# A nanobody around a helical proline

A proline sits exposed on a helix of our target, an antibiotic biosynthesis monooxygenase from Lentisphaerota. Its nonpolar ring lies at the centre of the site, which extends through a loop into a strand. Our binder is a nanobody of 119 residues.

Target sequence: MIYVLATSELNEGCKEKFLEIVKANVPKVLAEEGCIMYTPTVDFPSGLSAQKEVRANSVTFIEGWESMDHLMKHLQSAHMAEFRKNVNGMRKSSTMNVVTPA

Starting binder: QVQLQESGGGLVQAGGSLRLSCAASGYTDSDVLDAWYRQAPGKEREFVAAIYDDGTTWYADSVKGRFTISRDNAKNTVYLQMNSLKPEDTAVYYCAAFGRRSFPRKKYWGQGTQVTVSS

Folding the sequences together gives this model.
Amino acid sequence: MIYVLATSELNEGCKEKFLEIVKANVPKVLAEEGCIMYTPTVDFPSGLSAQKEVRANSVTFIEGWESMDHLMKHLQSAHMAEFRKNVNGMRKSSTMNVVTPA
Amino acid sequence: QVQLQESGGGLVQAGGSLRLSCAASGYTDSDVLDAWYRQAPGKEREFVAAIYDDGTTWYADSVKGRFTISRDNAKNTVYLQMNSLKPEDTAVYYCAAFGRRSFPRKKYWGQGTQVTVSS
Repeated sequence: MIYVLATSELNEGCKEKFLEIVKANVPKVLAEEGCIMYTPTVDFPSGLSAQKEVRANSVTFIEGWESMDHLMKHLQSAHMAEFRKNVNGMRKSSTMNVVTPA
Repeated sequence: QVQLQESGGGLVQAGGSLRLSCAASGYTDSDVLDAWYRQAPGKEREFVAAIYDDGTTWYADSVKGRFTISRDNAKNTVYLQMNSLKPEDTAVYYCAAFGRRSFPRKKYWGQGTQVTVSS
């Protein structure tokens, strides 16, 4: 059981188009073997002091995979290659945290 | 347990139309995403169409403009209207549902319905 928190910081003005491309890709990811969850999210204005910033141009993917092998197959899939092509130039930076239950 | 049952498949001549239905039972919560997939003999299962809970729809390029996905929430049923059918559309069609409120979210697949398009 592997969880992934992947955050993309988007170039100004790209968020709406980026999310459109993401939503077209999500049903392809959800059909993959070993995909438990694949959910694009945006920051929620919680008002909690521990939330230092509501990041206007961030998209965080909350993902679940049965194994590291399934995650690797996902990253190497044709639809992910096409996704990366379609969002080319939209992302300023990305981070990824791969985690497992403690 | 959610159960999905496809219906409406059959044999049709090229240029014809069919409407597929996917009835859900055993789970009445709204899905975040419902989708249709197809698998032709000797090929991998491929995406056809999806509908999100907000009504937004997505289509594979090969079916765009010919197929329409829709949902009737009162009947827990998802439809795929297939127009201008081609022999290349011949496949077993599967519906799938992805729940909003389950964690971890389970994927539910139907048993499939055969669509055969003759030239």

All structures here are predicted, and each substitution's effect is inferred from computation rather than measured. Numbering runs sequentially along each chain, without an antibody scheme.

At the start, binder residues L33, F47 and A50 surround that proline, the target's P27. The binder's CDR2 loop meets the helix around K23, while CDR3 reaches from target L30 to the strand around M37. Each variant is compared with the best design so far, which we call the parent sequence.

## 1. A50K+W58V

Is predicted binding worse or better with A50K+W58V? Far worse. In the parent sequence, binder A50 rests against target P27, and W58 covers target E20, K23 and A24. The variant cannot be placed reliably. Lysine may crowd the proline, and valine may leave the helix uncovered, but we cannot separate the effects.

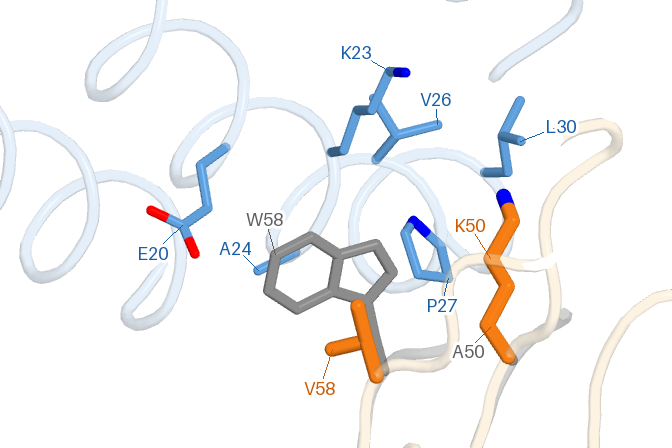
A50K+W58V in an overlay near target E20, K23, A24 and P27, with old side chains gray, new ones orange and target residues blue. Dashes in these pictures mark polar contacts in a single prediction; the text goes by what most predictions agree on, which may be fewer bonds.

## 2. Y52L+F103I

After Y52L+F103I, should we expect more or less avid binding? Much less avid, it seems. Binder Y52 normally lies against target K23 and hydrogen-bonds to its backbone, while F103 touches target Y3 and M37. No dependable pose emerges, though losing either aromatic ring could plausibly matter.

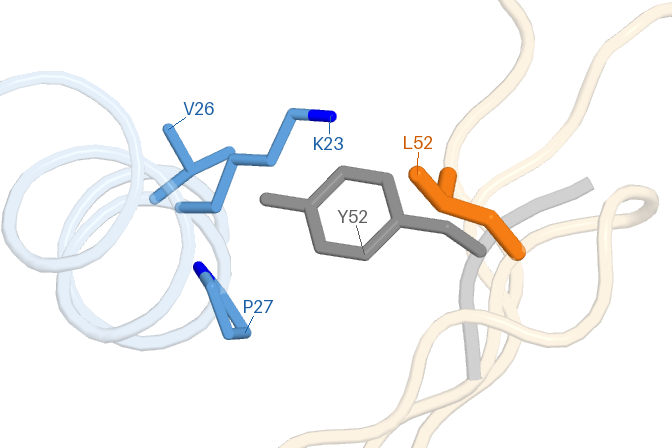
Y52L in an overlay beside target K23, V26 and P27.

## 3. D34M+Y52L

Can you tell me whether D34M+Y52L is predicted to bind more tightly or more loosely than the parent sequence? More loosely. Binder D34 has no stable target contact to lose, whereas leucine at 52 lacks the hydroxyl to bond with target K23. That makes Y52L a suspect, but the variant's placement is too uncertain to say more.

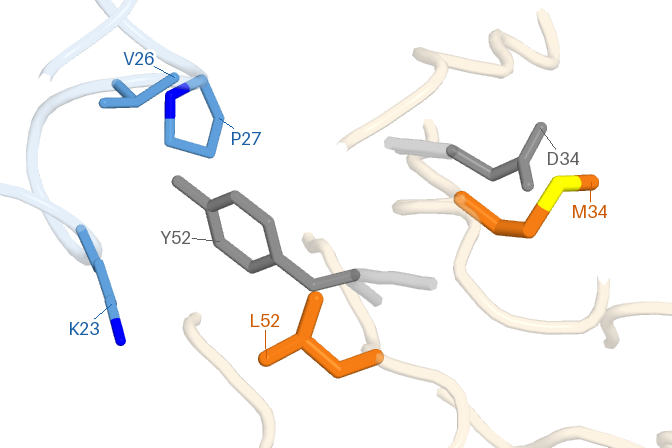
D34M+Y52L with target K23, V26 and P27.

## 4. F103Y+K107R

Does F103Y+K107R weaken predicted binding? Yes, greatly. Both substitutions look conservative, yet the complex is no longer well defined. Binder K107 donates hydrogen bonds to the backbone of target L30 and E32, an arrangement that arginine's broad, flat tip may not fit. The added hydroxyl at 103 might also be unwelcome beside nonpolar target M37.

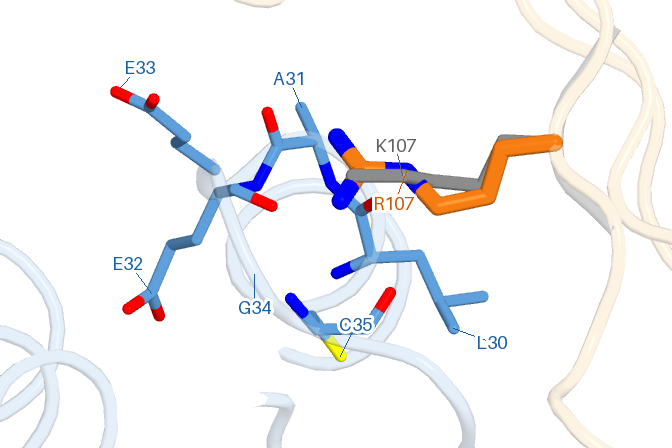
K107R in an overlay beside the target stretch from L30 to C35.

## 5. R105K+K107R

With R105K+K107R, is modelled binding better or worse? Much worse. The parent sequence has hydrogen bonds from binder R105 to target T39 and from K107 to the target backbone; the variant yields no trustworthy arrangement. Net charge is unchanged, so side-chain reach and shape probably matter at one or both positions.

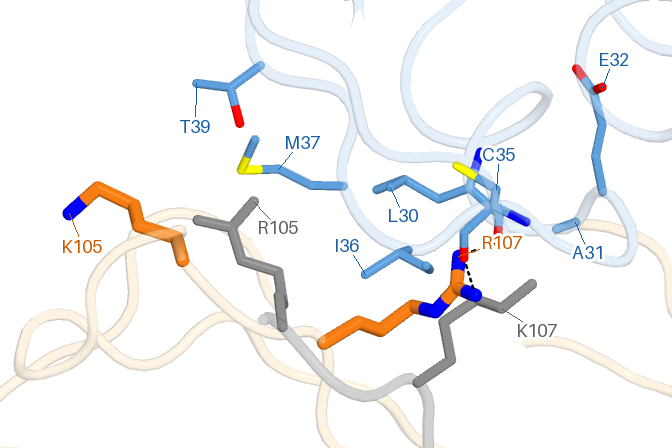
R105K+K107R with target L30, E32, M37 and T39.

## 6. F98I

After F98I, does the binder hold the target more or less avidly? Less avidly, by the prediction. Binder F98 leans on target L30. Isoleucine is also hydrophobic, but it is shorter and branches near the backbone, so it may miss that leucine. Without a reliable pose, this remains an inference.

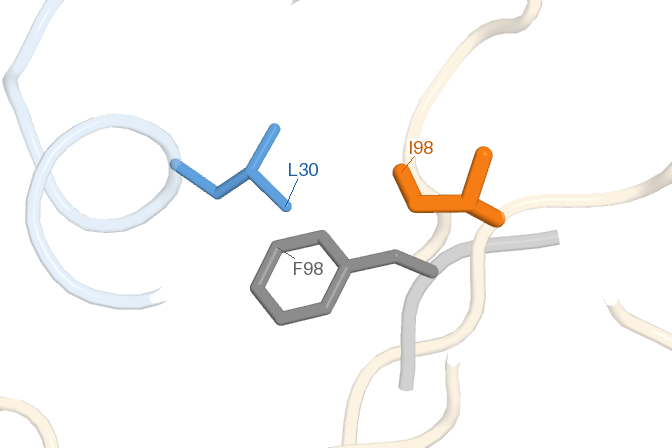
F98I next to target L30.

## 7. Y52L+W58L

Would you expect Y52L+W58L to bind more tightly or more loosely than the parent sequence? Far more loosely, the calculation says. The binder's original rings together cover target E20, K23 and A24, and with leucines no convincing pose appears. Flat aromatic faces may cover this helix in a way that smaller, branched side chains cannot.

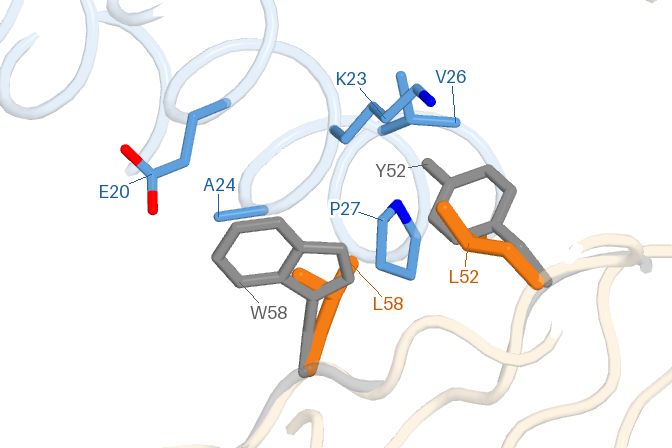
Y52L+W58L in an overlay with target E20, K23, A24 and P27.

## 8. F98L

Does F98L weaken the computed interaction? Yes, it does. Leucine branches farther out than isoleucine, yet it too leaves the binder's position uncertain. Together, these variants suggest that hydrophobicity alone is insufficient against target L30, and that phenylalanine's size or flatness counts.

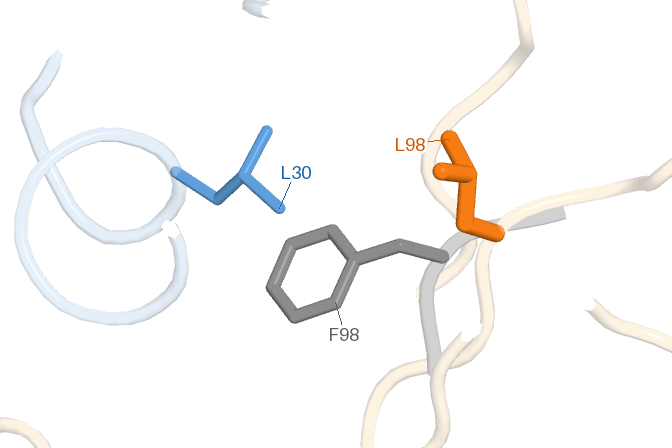
F98L beside target L30.

## 9. R100Y+P104N

Is predicted binding worse or better with R100Y+P104N? Far better, and both substitutions enter the parent sequence. Binder R100 has no lasting contact, but Y100 settles against target V26 and P40 and makes a backbone hydrogen bond to T39. Binder N104 gives up the proline's contact with target I36.

Elsewhere, binder R105 trades its bond to target T39 for packing against I36, and binder D54 loses its salt bridge to target K23. Tyrosine covering a nonpolar patch is an attractive explanation, although neither substitution is tested alone.

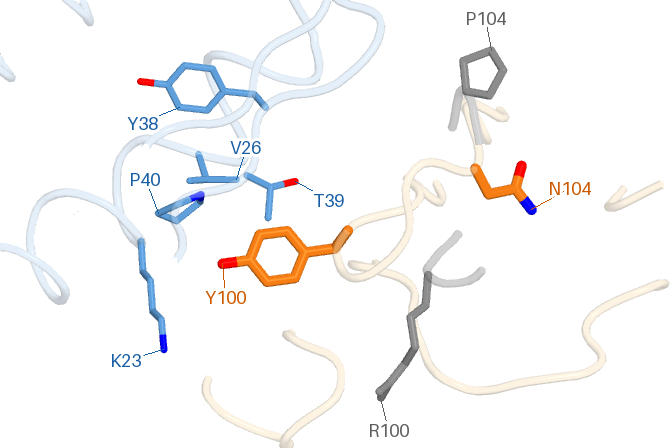
R100Y+P104N in an overlay with target V26, T39 and P40.

## 10. Y52L

After Y52L alone, is the expected binding more or less avid? Much less avid. Binder L52 keeps neither the hydrogen bond nor the packing with target K23. The losses spread: binder W58 leaves target E20, and Y100 loses target T39 and P40. Here the substitution is isolated, and it suggests that Y52 helps seat the wider interface.

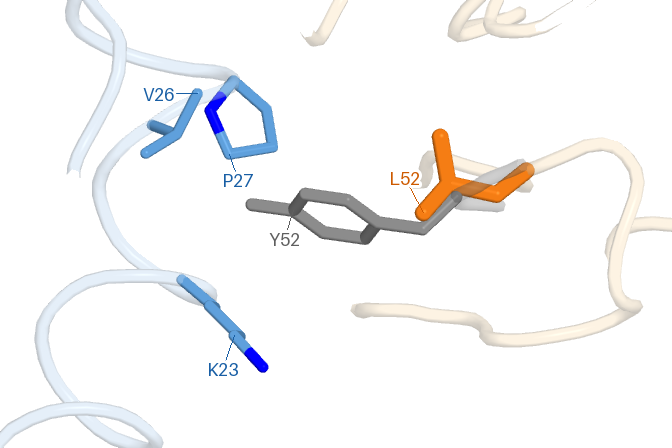
Y52L with target K23, V26 and P27.

## 11. W58Y

Would you tell me whether W58Y should bind more tightly or more loosely than the parent sequence? More tightly, as modelled, so it is carried forward. Binder Y58 still covers target K23 and A24 but no longer reaches E20. The smaller ring may fit the helix more comfortably; the contacts alone do not explain the gain.

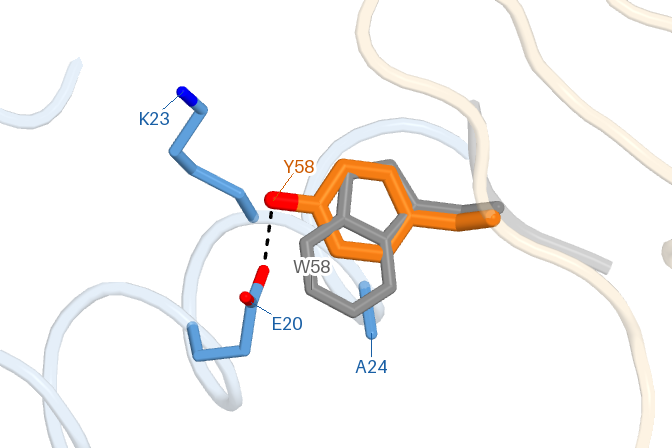
W58Y against target E20, K23 and A24.

## 12. Y58W+F98I

Does Y58W+F98I weaken predicted binding? Yes, severely. Binder Y58 normally meets target K23 and A24, and F98 meets target L30, but this variant finds no reliable placement. It reverses the previous gain and repeats an unfavorable substitution, so both changes probably contribute.

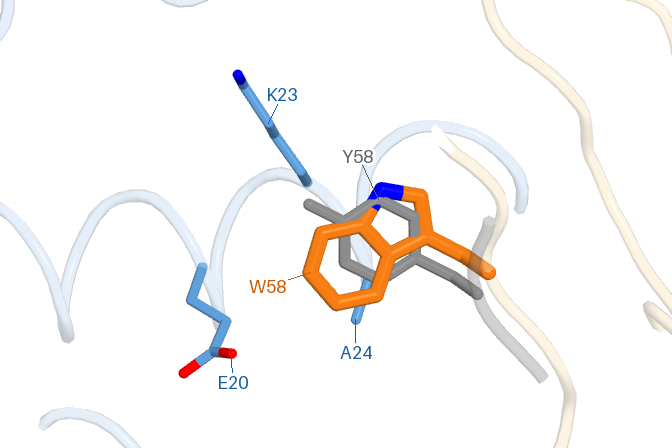
Y58W beside target E20, K23 and A24.

## 13. L33Y+R105Q

Is computed binding better or worse with L33Y+R105Q? Far worse. Binder Y33 keeps target P27 and adds L30. Q105 retains the contact R105 now makes with target M37, adding hydrogen bonds to T39 and the Y38 backbone.

However, binder K107 loses its bond to the target E32 backbone while gaining contact with L30. The binder's framework R45, which by now bonds to the target A31 backbone, also lets go. The new contacts may come at the cost of a better fit at the helix's end.

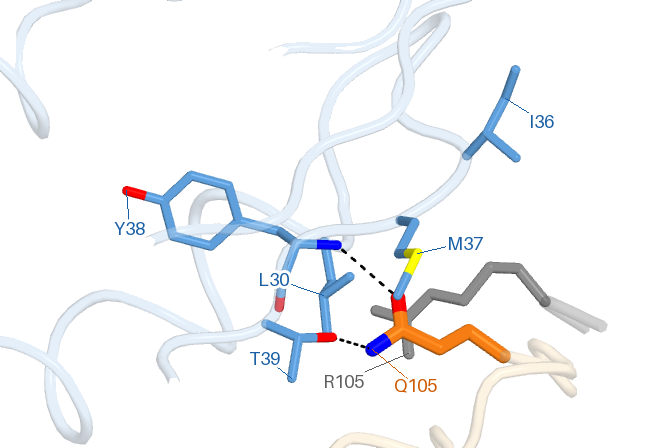
R105Q with target M37, Y38 and T39.

## 14. Y52L+Y58F

After Y52L+Y58F, is binding predicted to be more or less avid? Much less, it seems. Binder L52 still touches target K23, and F58 still covers K23 and A24. What disappears is hydrogen bonding to the target backbone, from binder position 52 to K23 and from R45 to A31. Packing apparently cannot compensate, though Y58F's own share is unknown.

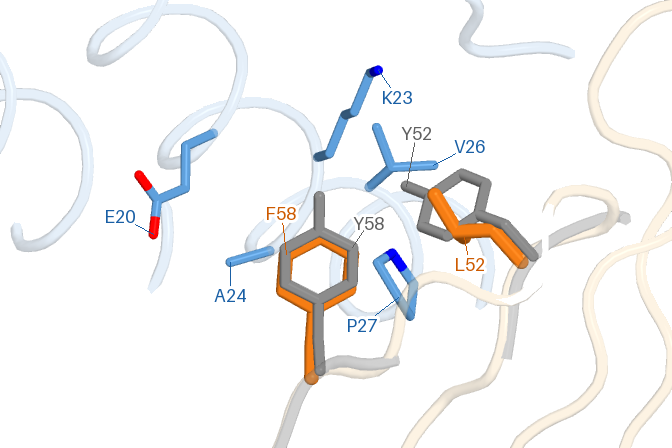
Y52L+Y58F near target K23, A24 and P27.

## 15. Y52L+S102G

Can you say whether Y52L+S102G binds more tightly or more loosely than the parent sequence? Far more loosely, in the prediction. Binder S102 has no regular partner, and G102 only grazes target M37 and T39. Although L52 stays against target K23 and binder L33 gains target L30, the bonds to the K23 and A31 backbones vanish again. Y52L could account for this without any harm from glycine.

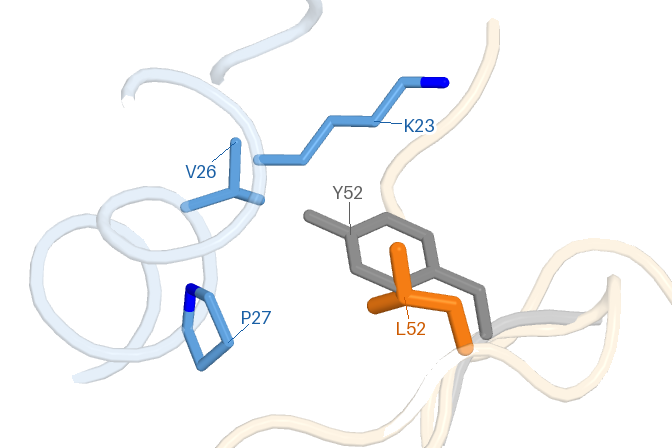
Y52L alongside target K23, V26 and P27.

## 16. F98R+R105I

Does F98R+R105I weaken modelled binding? Yes, by a wide margin. Binder R98 still reaches target L30, while position 105 shifts from target M37 to I36. Nearby, binder R45 and W109 lose target A31, and K107 loses its bond to target E32. A positive charge in place of phenylalanine may unsettle this corner, though I105 could contribute too.

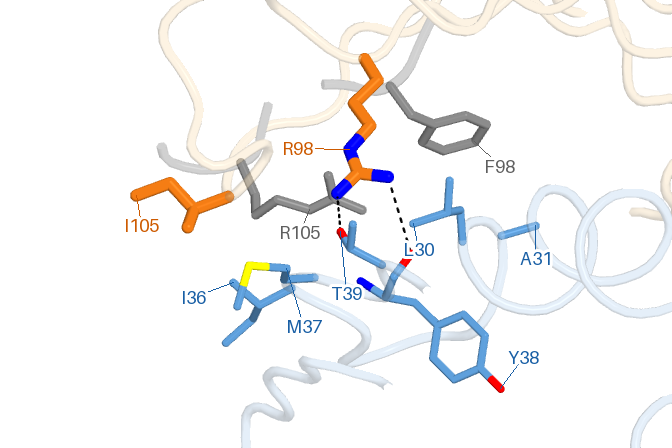
F98R+R105I with target L30, A31, I36 and M37.

## 17. L33I+N104P

Is predicted binding worse or better with L33I+N104P? Better, and both substitutions are kept. Where binder L33 presses on target P27, I33 merely brushes V26, P27 and L30. Neither asparagine nor proline at 104 holds a steady contact here, so contacts do not explain the improvement. Both new residues restrict backbone motion and might steady their loops.

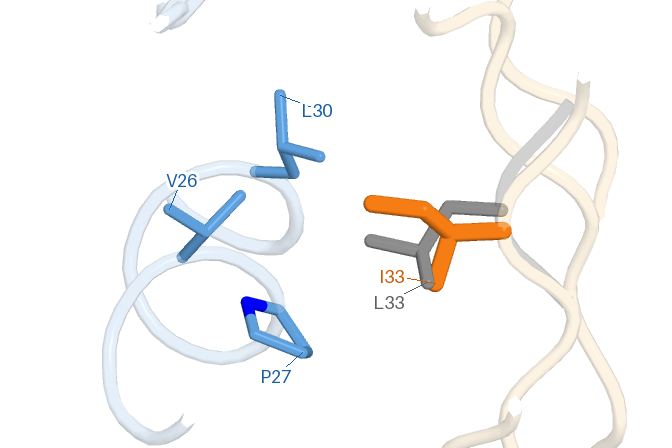
L33I near target V26, P27 and L30.

## What does this target want from a binder?

The best design is variant 17, predicted to bind far better than the start, with a confidently modelled interface. It carries L33I+W58Y+R100Y, with the original P104 restored.

Final binder: QVQLQESGGGLVQAGGSLRLSCAASGYTDSDVIDAWYRQAPGKEREFVAAIYDDGTTYYADSVKGRFTISRDNAKNTVYLQMNSLKPEDTAVYYCAAFGYRSFPRKKYWGQGTQVTVSS

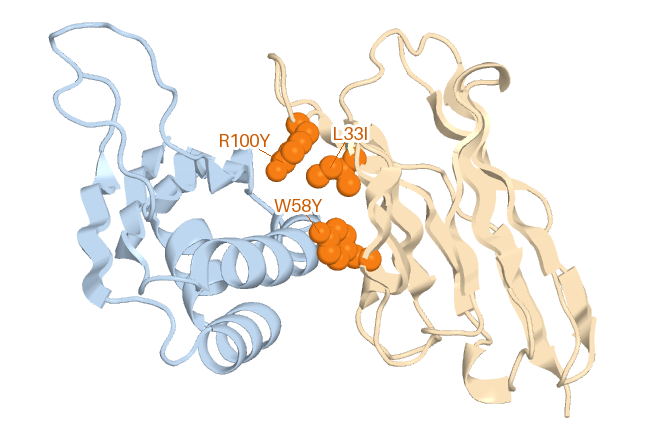
The whole final complex, with the target pale blue, the binder pale orange and side chains that differ from the start as orange spheres.

Along the helix, the predictions favor aromatic rings. Binder Y52 combines packing with a bond to the target K23 backbone, and tyrosine is preferred to tryptophan at 58, over target K23 and A24. Binder F47 and the small A50 flank target P27, while Y37 bonds to its backbone.

At the helix's end, they favor phenylalanine at binder position 98, against target L30 and A31, and probably lysine at 107, bonded to the backbone of target L30, E32 and C35. Binder R45 and W109 also meet A31, although these, like Y37 and F47, are never varied. On the strand, binder F103 and R105 cover target M37. Binder Y100 and I33 each arrive in a favorable pair, but neither has a firm contact in the final model, so their roles are less certain.

The predictions argue against leucine at 52 and against leucine or isoleucine at 98. Paired substitutions also suggest caution with a large charged residue at 50, arginine at 98 or 107, aliphatic residues at 58, and replacements of F103 or R105. Overall, they favor preserving the aromatic packing and the hydrogen bonds to the target's backbone over simply adding contacts.